# Mutating an antibody Fv against a Rheinheimera STAS domain protein

The target was a STAS domain-containing protein from Rheinheimera, possibly a single domain of it. Its site comprised helical surfaces and neighbouring loops. All structures and effects on binding were a model's predictions, not measurements.

Target sequence: MSVQITPKADFLVVEFGHDLTIFTVRDCYEALKKLTSMTMEKVILDLSAVNDFDSSGVQLVLWVMQHHKDKNFTLTHSENPAVSRVFQLYSLDFTSDAAAI

Starting Fv: VH: QVQLVQSGAEVKKPGASVKVSCKASGYTFTDYYISWVRQAPGQGLEWMGVIRSSYSQYYAQKLQGRVTMTTDTSTSTAYMELRSLRSDDTAVYYCARFDDQYMDVWGQGTTVTVSS VL: DIQMTQSPSSLSASVGDRVTITCRASEDLFVLVSWYQQKPGKAPKLLIYATSNLETGVPSRFSGSGSGTDFTLTISSLQPEDFATYYCQQIFGSVTFGQGTKLEIK

Predicted starting complex, target first:
Amino acid sequence: MSVQITPKADFLVVEFGHDLTIFTVRDCYEALKKLTSMTMEKVILDLSAVNDFDSSGVQLVLWVMQHHKDKNFTLTHSENPAVSRVFQLYSLDFTSDAAAI
Amino acid sequence: QVQLVQSGAEVKKPGASVKVSCKASGYTFTDYYISWVRQAPGQGLEWMGVIRSSYSQYYAQKLQGRVTMTTDTSTSTAYMELRSLRSDDTAVYYCARFDDQYMDVWGQGTTVTVSS
Amino acid sequence: DIQMTQSPSSLSASVGDRVTITCRASEDLFVLVSWYQQKPGKAPKLLIYATSNLETGVPSRFSGSGSGTDFTLTISSLQPEDFATYYCQQIFGSVTFGQGTKLEIK
């Protein structure tokens, strides 16, 4: 299971599974298209469970934020070593965004 | 020095199978994926699939059901087997080391000719 | 899958010319486009990764740029050894190559 979207009182939580890679990203992509039909503005992208992450994962995270410009995204647990190492290759730093919840 | 060395050229008849090997050296084999790419004469590059291990592989949709990719970590070798060969499978088959987003080291290529 | 449409399919130019090859993605994605050079009878060689980063050992006359759906490879001053076919490549769920651009030197 690649991703789960959970509504909270006034925000959505997107929880990624253990693998966010070329092997799983298509399933995540299809599931995250559903955000278009959801009305909540605030969305948390939670990377805490991710153990395996590659360039497909980076593309998916950036795509979801760019595709849903009507929403306010916050990444949490981007300092997770599995994830932060790959983000650094793209000169991306989300650690200042970690306080959303 | 990172290097990928592939098995030699193959001539096959339609309906047969071919298995191409790709032996890696100069790096920790399990730290990278291996991708397979083929190129028919005078044509562009066609991605075939990617393998990390015998239980982590993803194949191009066009080849589903005909291709099997495996690895042997004790010899640092990747394998690609293409079954039920047709004349339009005639191509040079490449393996390439694949990490975050790109194929930085390529094998020399293996020519597979399918003719009656 | 994302399609990568590369143009032109072939191109003739003189030594010293500035050459631009383009690649268009069928969908607006975060940019992870790579460029490869292939000479006849040889395996492809990585030139540019992550849209704009030069691979080690690649001459500085090569550069990459792009955003959204439009990506370019530029050779600022064409040299005789740049005769080759060039491919763009993206990865999103699967790997997709452009159909190639054959560069011929006059």

H: and L: mark the binder's heavy and light chains, each numbered sequentially; unprefixed residues belong to the target. Each variant was built on the current lead, initially the starting Fv.

## H:R52Y + H:Q101F + L:F92S

H:Arg52 (CDR-H2) lay against Phe23 and formed a salt bridge with Asp52. H:Gln101 (CDR-H3) hydrogen-bonded to Tyr90, and L:Phe92 (CDR-L3) contacted Tyr29, Gln59 and Leu60.

Predicted binding was far worse than the current lead's. No reliable binding mode emerged, leaving the cause unresolved.

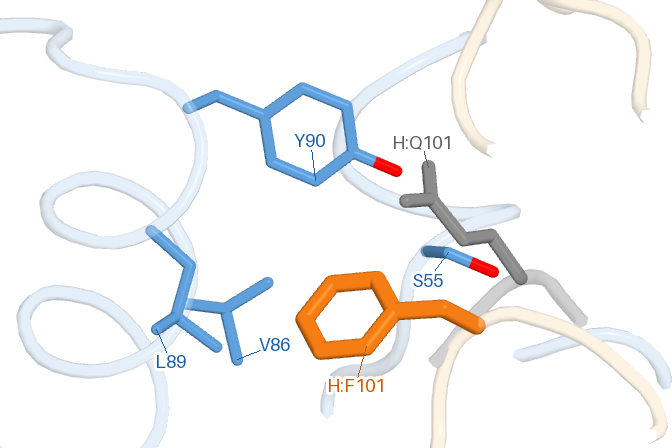
H:Q101F near Ser55, Val86, Leu89 and Tyr90, with the old side chain gray, the new one orange and target residues blue. Here and below, any dashes link polar atoms that lie close in one sampled model; the text follows the consensus of the predictions, so the two can differ.

## H:Y58R + H:D100Y + L:F30S

H:Tyr58 (CDR-H2) contacted Phe23 and hydrogen-bonded to Arg26. H:Asp100 (CDR-H3) made a backbone hydrogen bond to Ser55. L:Phe30 (CDR-L1) made one to Gln59 and touched Leu62.

The prediction placed this variant level with the current lead. H:Arg58 lost Arg26, but H:Tyr100 added packing on Asp54 and Val86, and L:Ser30 hydrogen-bonded to Gln66 and the Trp63 backbone. Gains and losses may have cancelled.

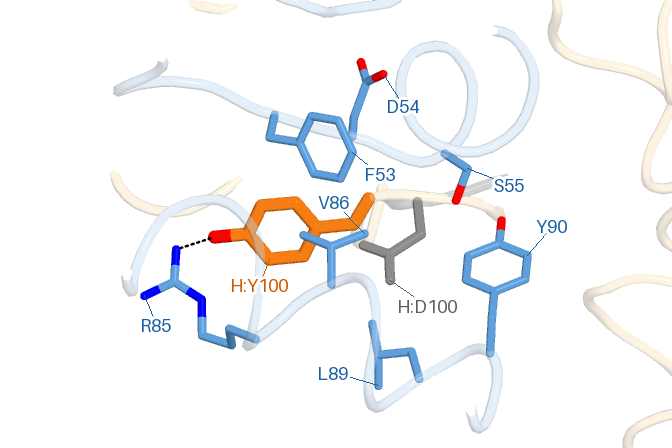
H:D100Y near Asp54, Ser55, Arg85 and Val86.

## H:Y33F + H:Q57T + H:Q101P

H:Tyr33 (CDR-H1) rested on Ile22 and Phe23, H:Gln57 (CDR-H2) grazed Phe23, and H:Gln101 bonded to Tyr90.

The modelled complex was about equally stable. H:Phe33 kept only Phe23, H:Thr57 made no lasting contact, and H:Pro101 lay against Ser55. The Tyr90 hydrogen bond therefore appeared dispensable.

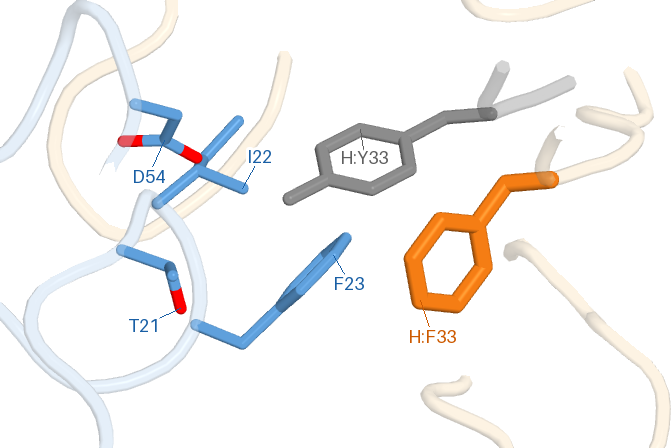
H:Y33F near Ile22, Phe23 and Asp54.

## L:G93L

L:Gly93 (CDR-L3) only brushed Ile22, Val25, Arg26 and Ser56.

The mutation was a predicted gain for binding and became the current lead. L:Leu93 packed against Arg26 and Tyr29, probably filling space that glycine left empty with nonpolar surface. Nearby, the backbone hydrogen bond of L:Ile91 moved from Gln59 to Ser56.

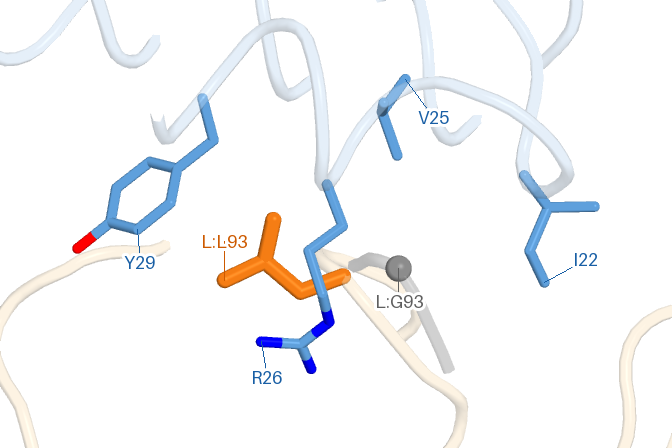
L:G93L near Ile22, Val25, Arg26 and Tyr29.

## H:R52P

H:Arg52 still contacted Phe23 and paired with Asp52.

With proline there, binding was expected to weaken. Phe23 contact survived, but the salt bridge disappeared, as did the lead's H:Tyr33 hydrogen bond to Asp54 and H:Val50 packing on Ile22. Proline's constrained backbone may have distorted CDR-H2 and displaced its neighbours.

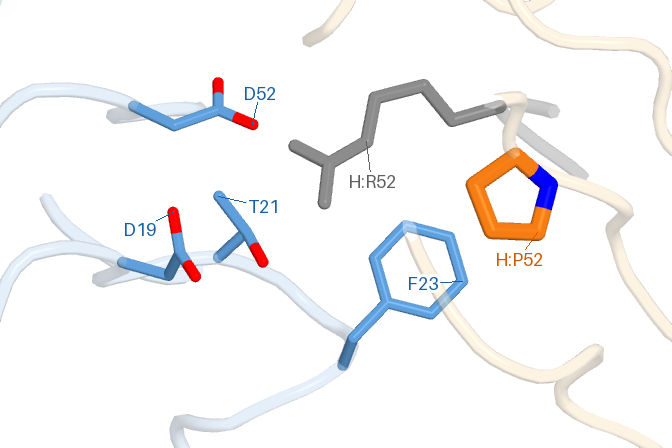
H:R52P near Asp19, Thr21, Phe23 and Asp52.

## H:Q101T + L:V31I

In the current lead, H:Gln101 had only marginal contact with Ser55 and Tyr90, and L:Val31 (CDR-L1) with Leu62 and Ile101.

The pair improved predicted binding and was carried forward. H:Thr101 skimmed Ser55, L:Ile31 skimmed Gln59, and L:Leu29 regained an earlier contact with Trp63. These modest changes did not clearly explain the gain or assign it to either mutation.

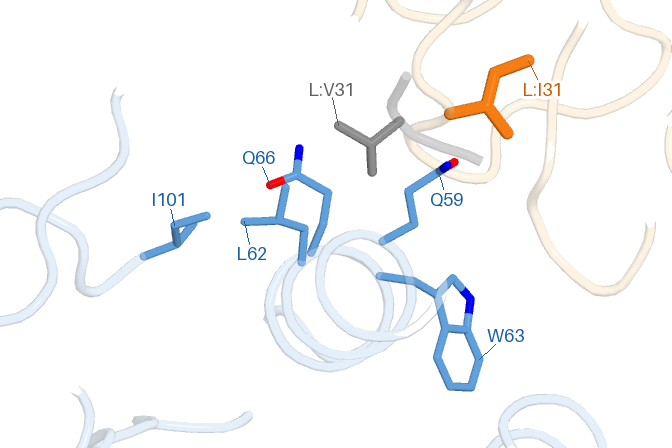
L:V31I near Gln59, Leu62, Trp63 and Gln66.

## L:S94Y

L:Ser94 (CDR-L3) lightly touched Arg26.

The variant was predicted to bind worse than the current lead. L:Tyr94 found no steady partner, although L:Leu93 added Val25. The contacts did not account for the loss; the ring may have been too bulky for this part of the loop.

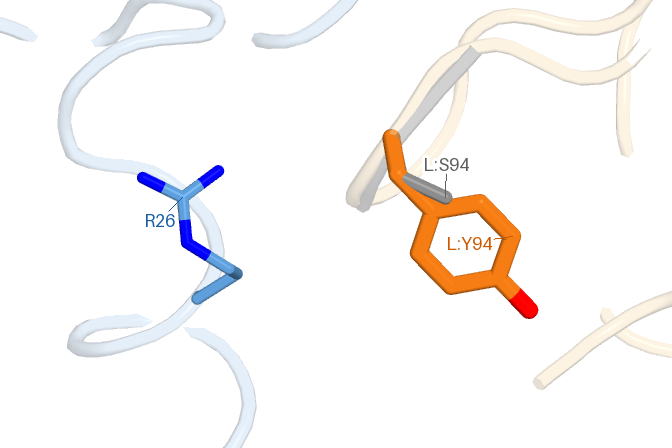
L:S94Y near Arg26.

## L:L29F

L:Leu29 (CDR-L1) sat against Trp63.

Computed binding was level with the current lead. L:Phe29 made the same contact, suggesting that either hydrophobic side chain covered the indole adequately.

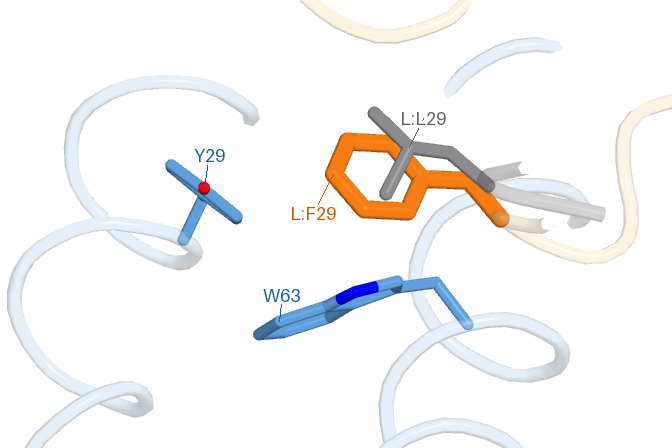
L:L29F near Tyr29 and Trp63.

## H:R52Y

H:Arg52 retained its Phe23 contact and Asp52 salt bridge.

After the mutation, the predicted complex was about as stable as before. H:Tyr52 kept Phe23 without the salt bridge, so that charge pair apparently contributed little. This mutation alone was thus unlikely to explain the first variant's large loss.

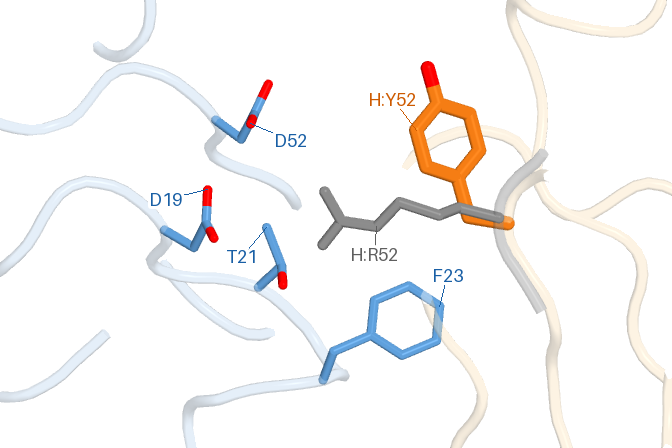
H:R52Y near Asp19, Thr21, Phe23 and Asp52.

## H:Y33I + L:I91V + L:F92L

H:Tyr33 contacted Ile22 and Phe23 and hydrogen-bonded to Asp54. L:Ile91 (CDR-L3) touched Ser55 and made a backbone hydrogen bond to Ser56. L:Phe92 spanned Tyr29, Gln59, Leu60 and Trp63.

The combination was a predicted setback for binding. H:Ile33 kept only Phe23, L:Val91 shifted to Ile22, and L:Leu92 lost Tyr29 and Leu60. The smaller side chains probably filled the interface less well, though their individual effects were not separated.

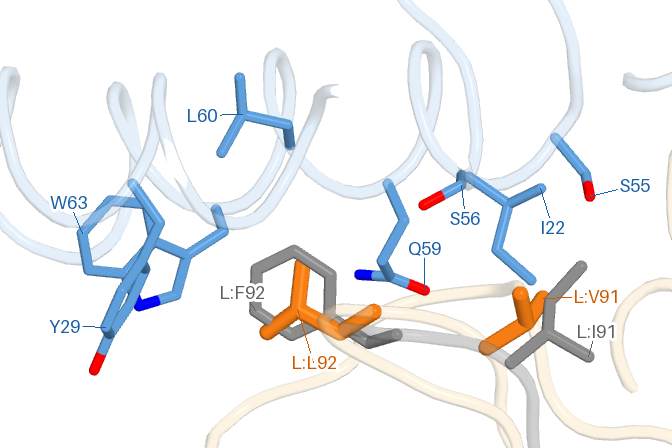
L:F92L + L:I91V near Ile22, Tyr29, Ser55, Ser56, Gln59, Leu60 and Trp63.

## L:S94T

L:Ser94 remained at the fringe of Arg26.

Binding was expected to stay about the same. L:Thr94 made a similarly faint contact, consistent with a peripheral position that tolerated an extra methyl group.

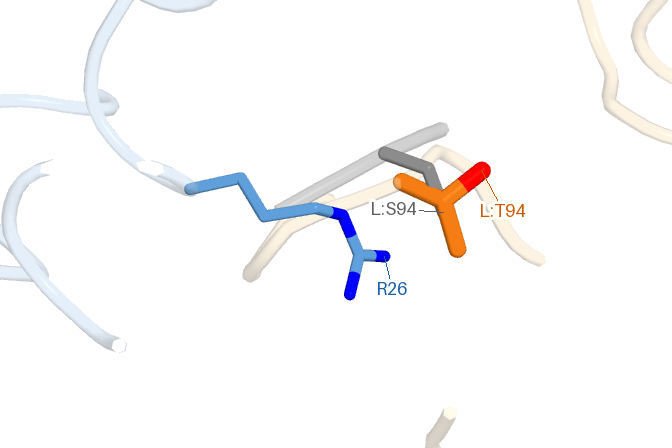
L:S94T near Arg26.

## H:R52E

H:Arg52 lay on Phe23, its positive charge paired with Asp52.

Reversing the charge had little effect on predicted binding. H:Glu52 kept the Phe23 contact despite sitting near the like-charged Asp52. Charge seemed unimportant here, which supported a backbone explanation for the proline result.

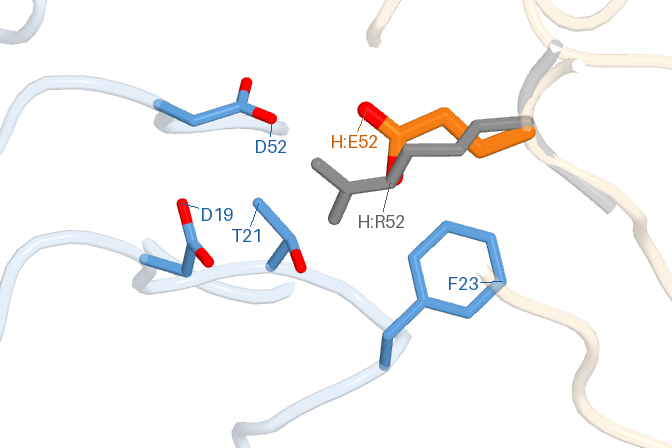
H:R52E near Asp19, Thr21, Phe23 and Asp52.

## H:T101F + L:N53W + L:F92I

H:Thr101 grazed Ser55 and L:Asn53 (CDR-L2) grazed Leu89, while L:Phe92 covered Tyr29, Gln59, Leu60 and Trp63.

Predicted binding was far worse than the current lead's. H:Phe101 packed against Ser55 and Tyr90, and L:Trp53 only brushed Ser91. L:Ile92 touched Gln59 and made a backbone hydrogen bond to Ser56, but lost Tyr29, Leu60 and Trp63. That lost hydrophobic packing was a plausible cause, as was bulk at H:101, since both of the largest losses included H:Phe101.

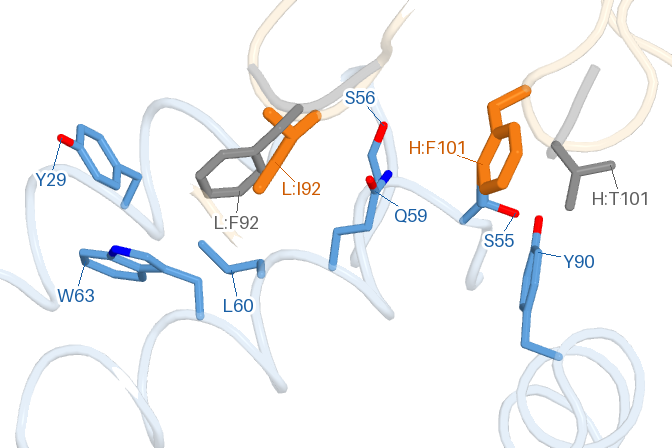
L:F92I + H:T101F near Tyr29, Ser55, Gln59, Leu60, Trp63 and Tyr90.

## H:Y58N + H:F98Y + L:T51A

H:Tyr58 contacted Ile22 and Phe23 and hydrogen-bonded to Arg26. H:Phe98 (CDR-H3) rested on Ile22, and L:Thr51 (CDR-L2) had no stable target contact.

The prediction put this variant above the current lead, which it replaced. H:Asn58 hydrogen-bonded to the Ile22 backbone, H:Tyr98 stayed on Ile22, and L:Ala51 remained out of contact. Elsewhere, L:Asp28 reached Gln66, L:Phe30 reached Leu92 and L:Ile31 reached Tyr90, while L:Leu29 lost Trp63. The new hydrogen bond or the resettled CDR-L1 may have helped, but no mutation was tested alone.

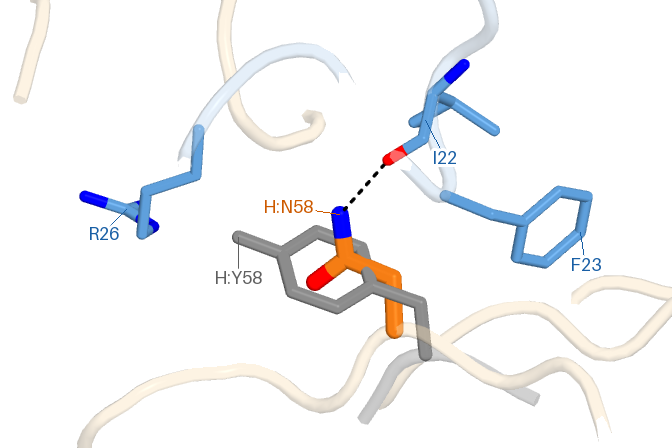
H:Y58N near Ile22, Phe23 and Arg26.

## H:S54D + H:Q57T + H:D100E

In CDR-H2, H:Ser54 made no steady contact and H:Gln57 brushed Phe23. H:Asp100 formed backbone hydrogen bonds with Ser55 and a salt bridge with Arg85.

The modelled complex became more stable, and the variant became the current lead. All three positions kept their contact patterns, while L:Phe92 gained a backbone hydrogen bond to Ser56 and H:Arg52 lost its salt bridge to Asp52. The longer glutamate may have reached Arg85 more comfortably, but the contacts left the cause uncertain.

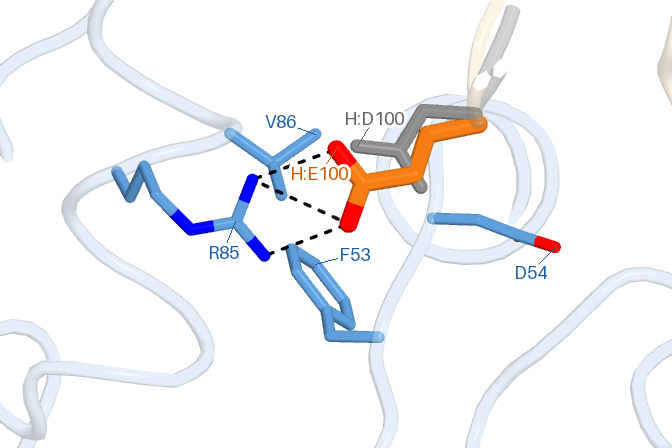
H:D100E near Phe53, Asp54, Arg85 and Val86.

## The resulting design

The best design carried H:S54D + H:Q57T + H:Y58N + H:F98Y + H:D100E + H:Q101T + L:V31I + L:T51A + L:G93L. It was predicted to bind far better than the starting Fv, with a confidently modelled interface.

Final Fv: VH: QVQLVQSGAEVKKPGASVKVSCKASGYTFTDYYISWVRQAPGQGLEWMGVIRSDYSTNYAQKLQGRVTMTTDTSTSTAYMELRSLRSDDTAVYYCARYDETYMDVWGQGTTVTVSS VL: DIQMTQSPSSLSASVGDRVTITCRASEDLFILVSWYQQKPGKAPKLLIYAASNLETGVPSRFSGSGSGTDFTLTISSLQPEDFATYYCQQIFLSVTFGQGTKLEIK

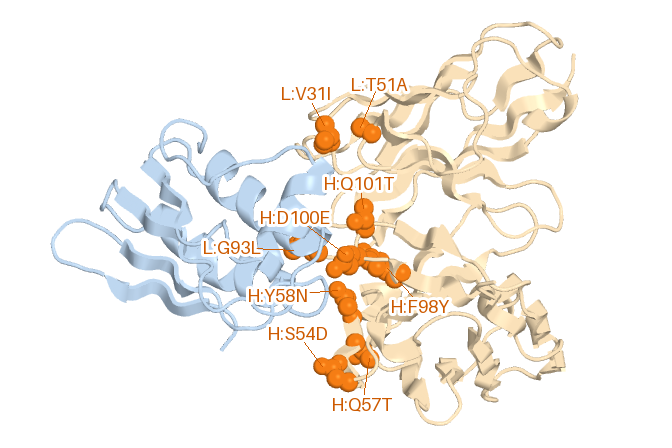
The final complex, with the target pale blue, the binder pale orange and side chains differing from the start as orange spheres.

## What the predictions favored

The predictions favored hydrophobic cover over two patches. On the helical face, aromatic L:Phe92 spanned Tyr29, Gln59, Leu60 and Trp63, while aliphatic L:Leu93, the only gain traced to a single mutation, covered Val25, Arg26 and Tyr29. At the Ile22 and Phe23 patch, H:Tyr33, H:Val50 and H:Tyr98 supplied aromatic and aliphatic packing. L:Ile31 and L:Leu32 added nonpolar contact with Tyr90.

Polar contacts flanked this packing: H:Asn58 to the Ile22 backbone, H:Tyr33 to Asp54, small H:Thr101 to Ser55, and backbone hydrogen bonds to Ser55 and Ser56. An acid at H:100 paired with Arg85, although tyrosine was tolerated there in one combination. H:52 accepted arginine, tyrosine or glutamate, and L:29 accepted leucine or phenylalanine.

The predictions disfavored proline at H:52 and tyrosine at L:94. Every variant that replaced L:Phe92 or introduced H:Phe101 also fared worse, so both changes appeared best avoided, though neither was tested alone.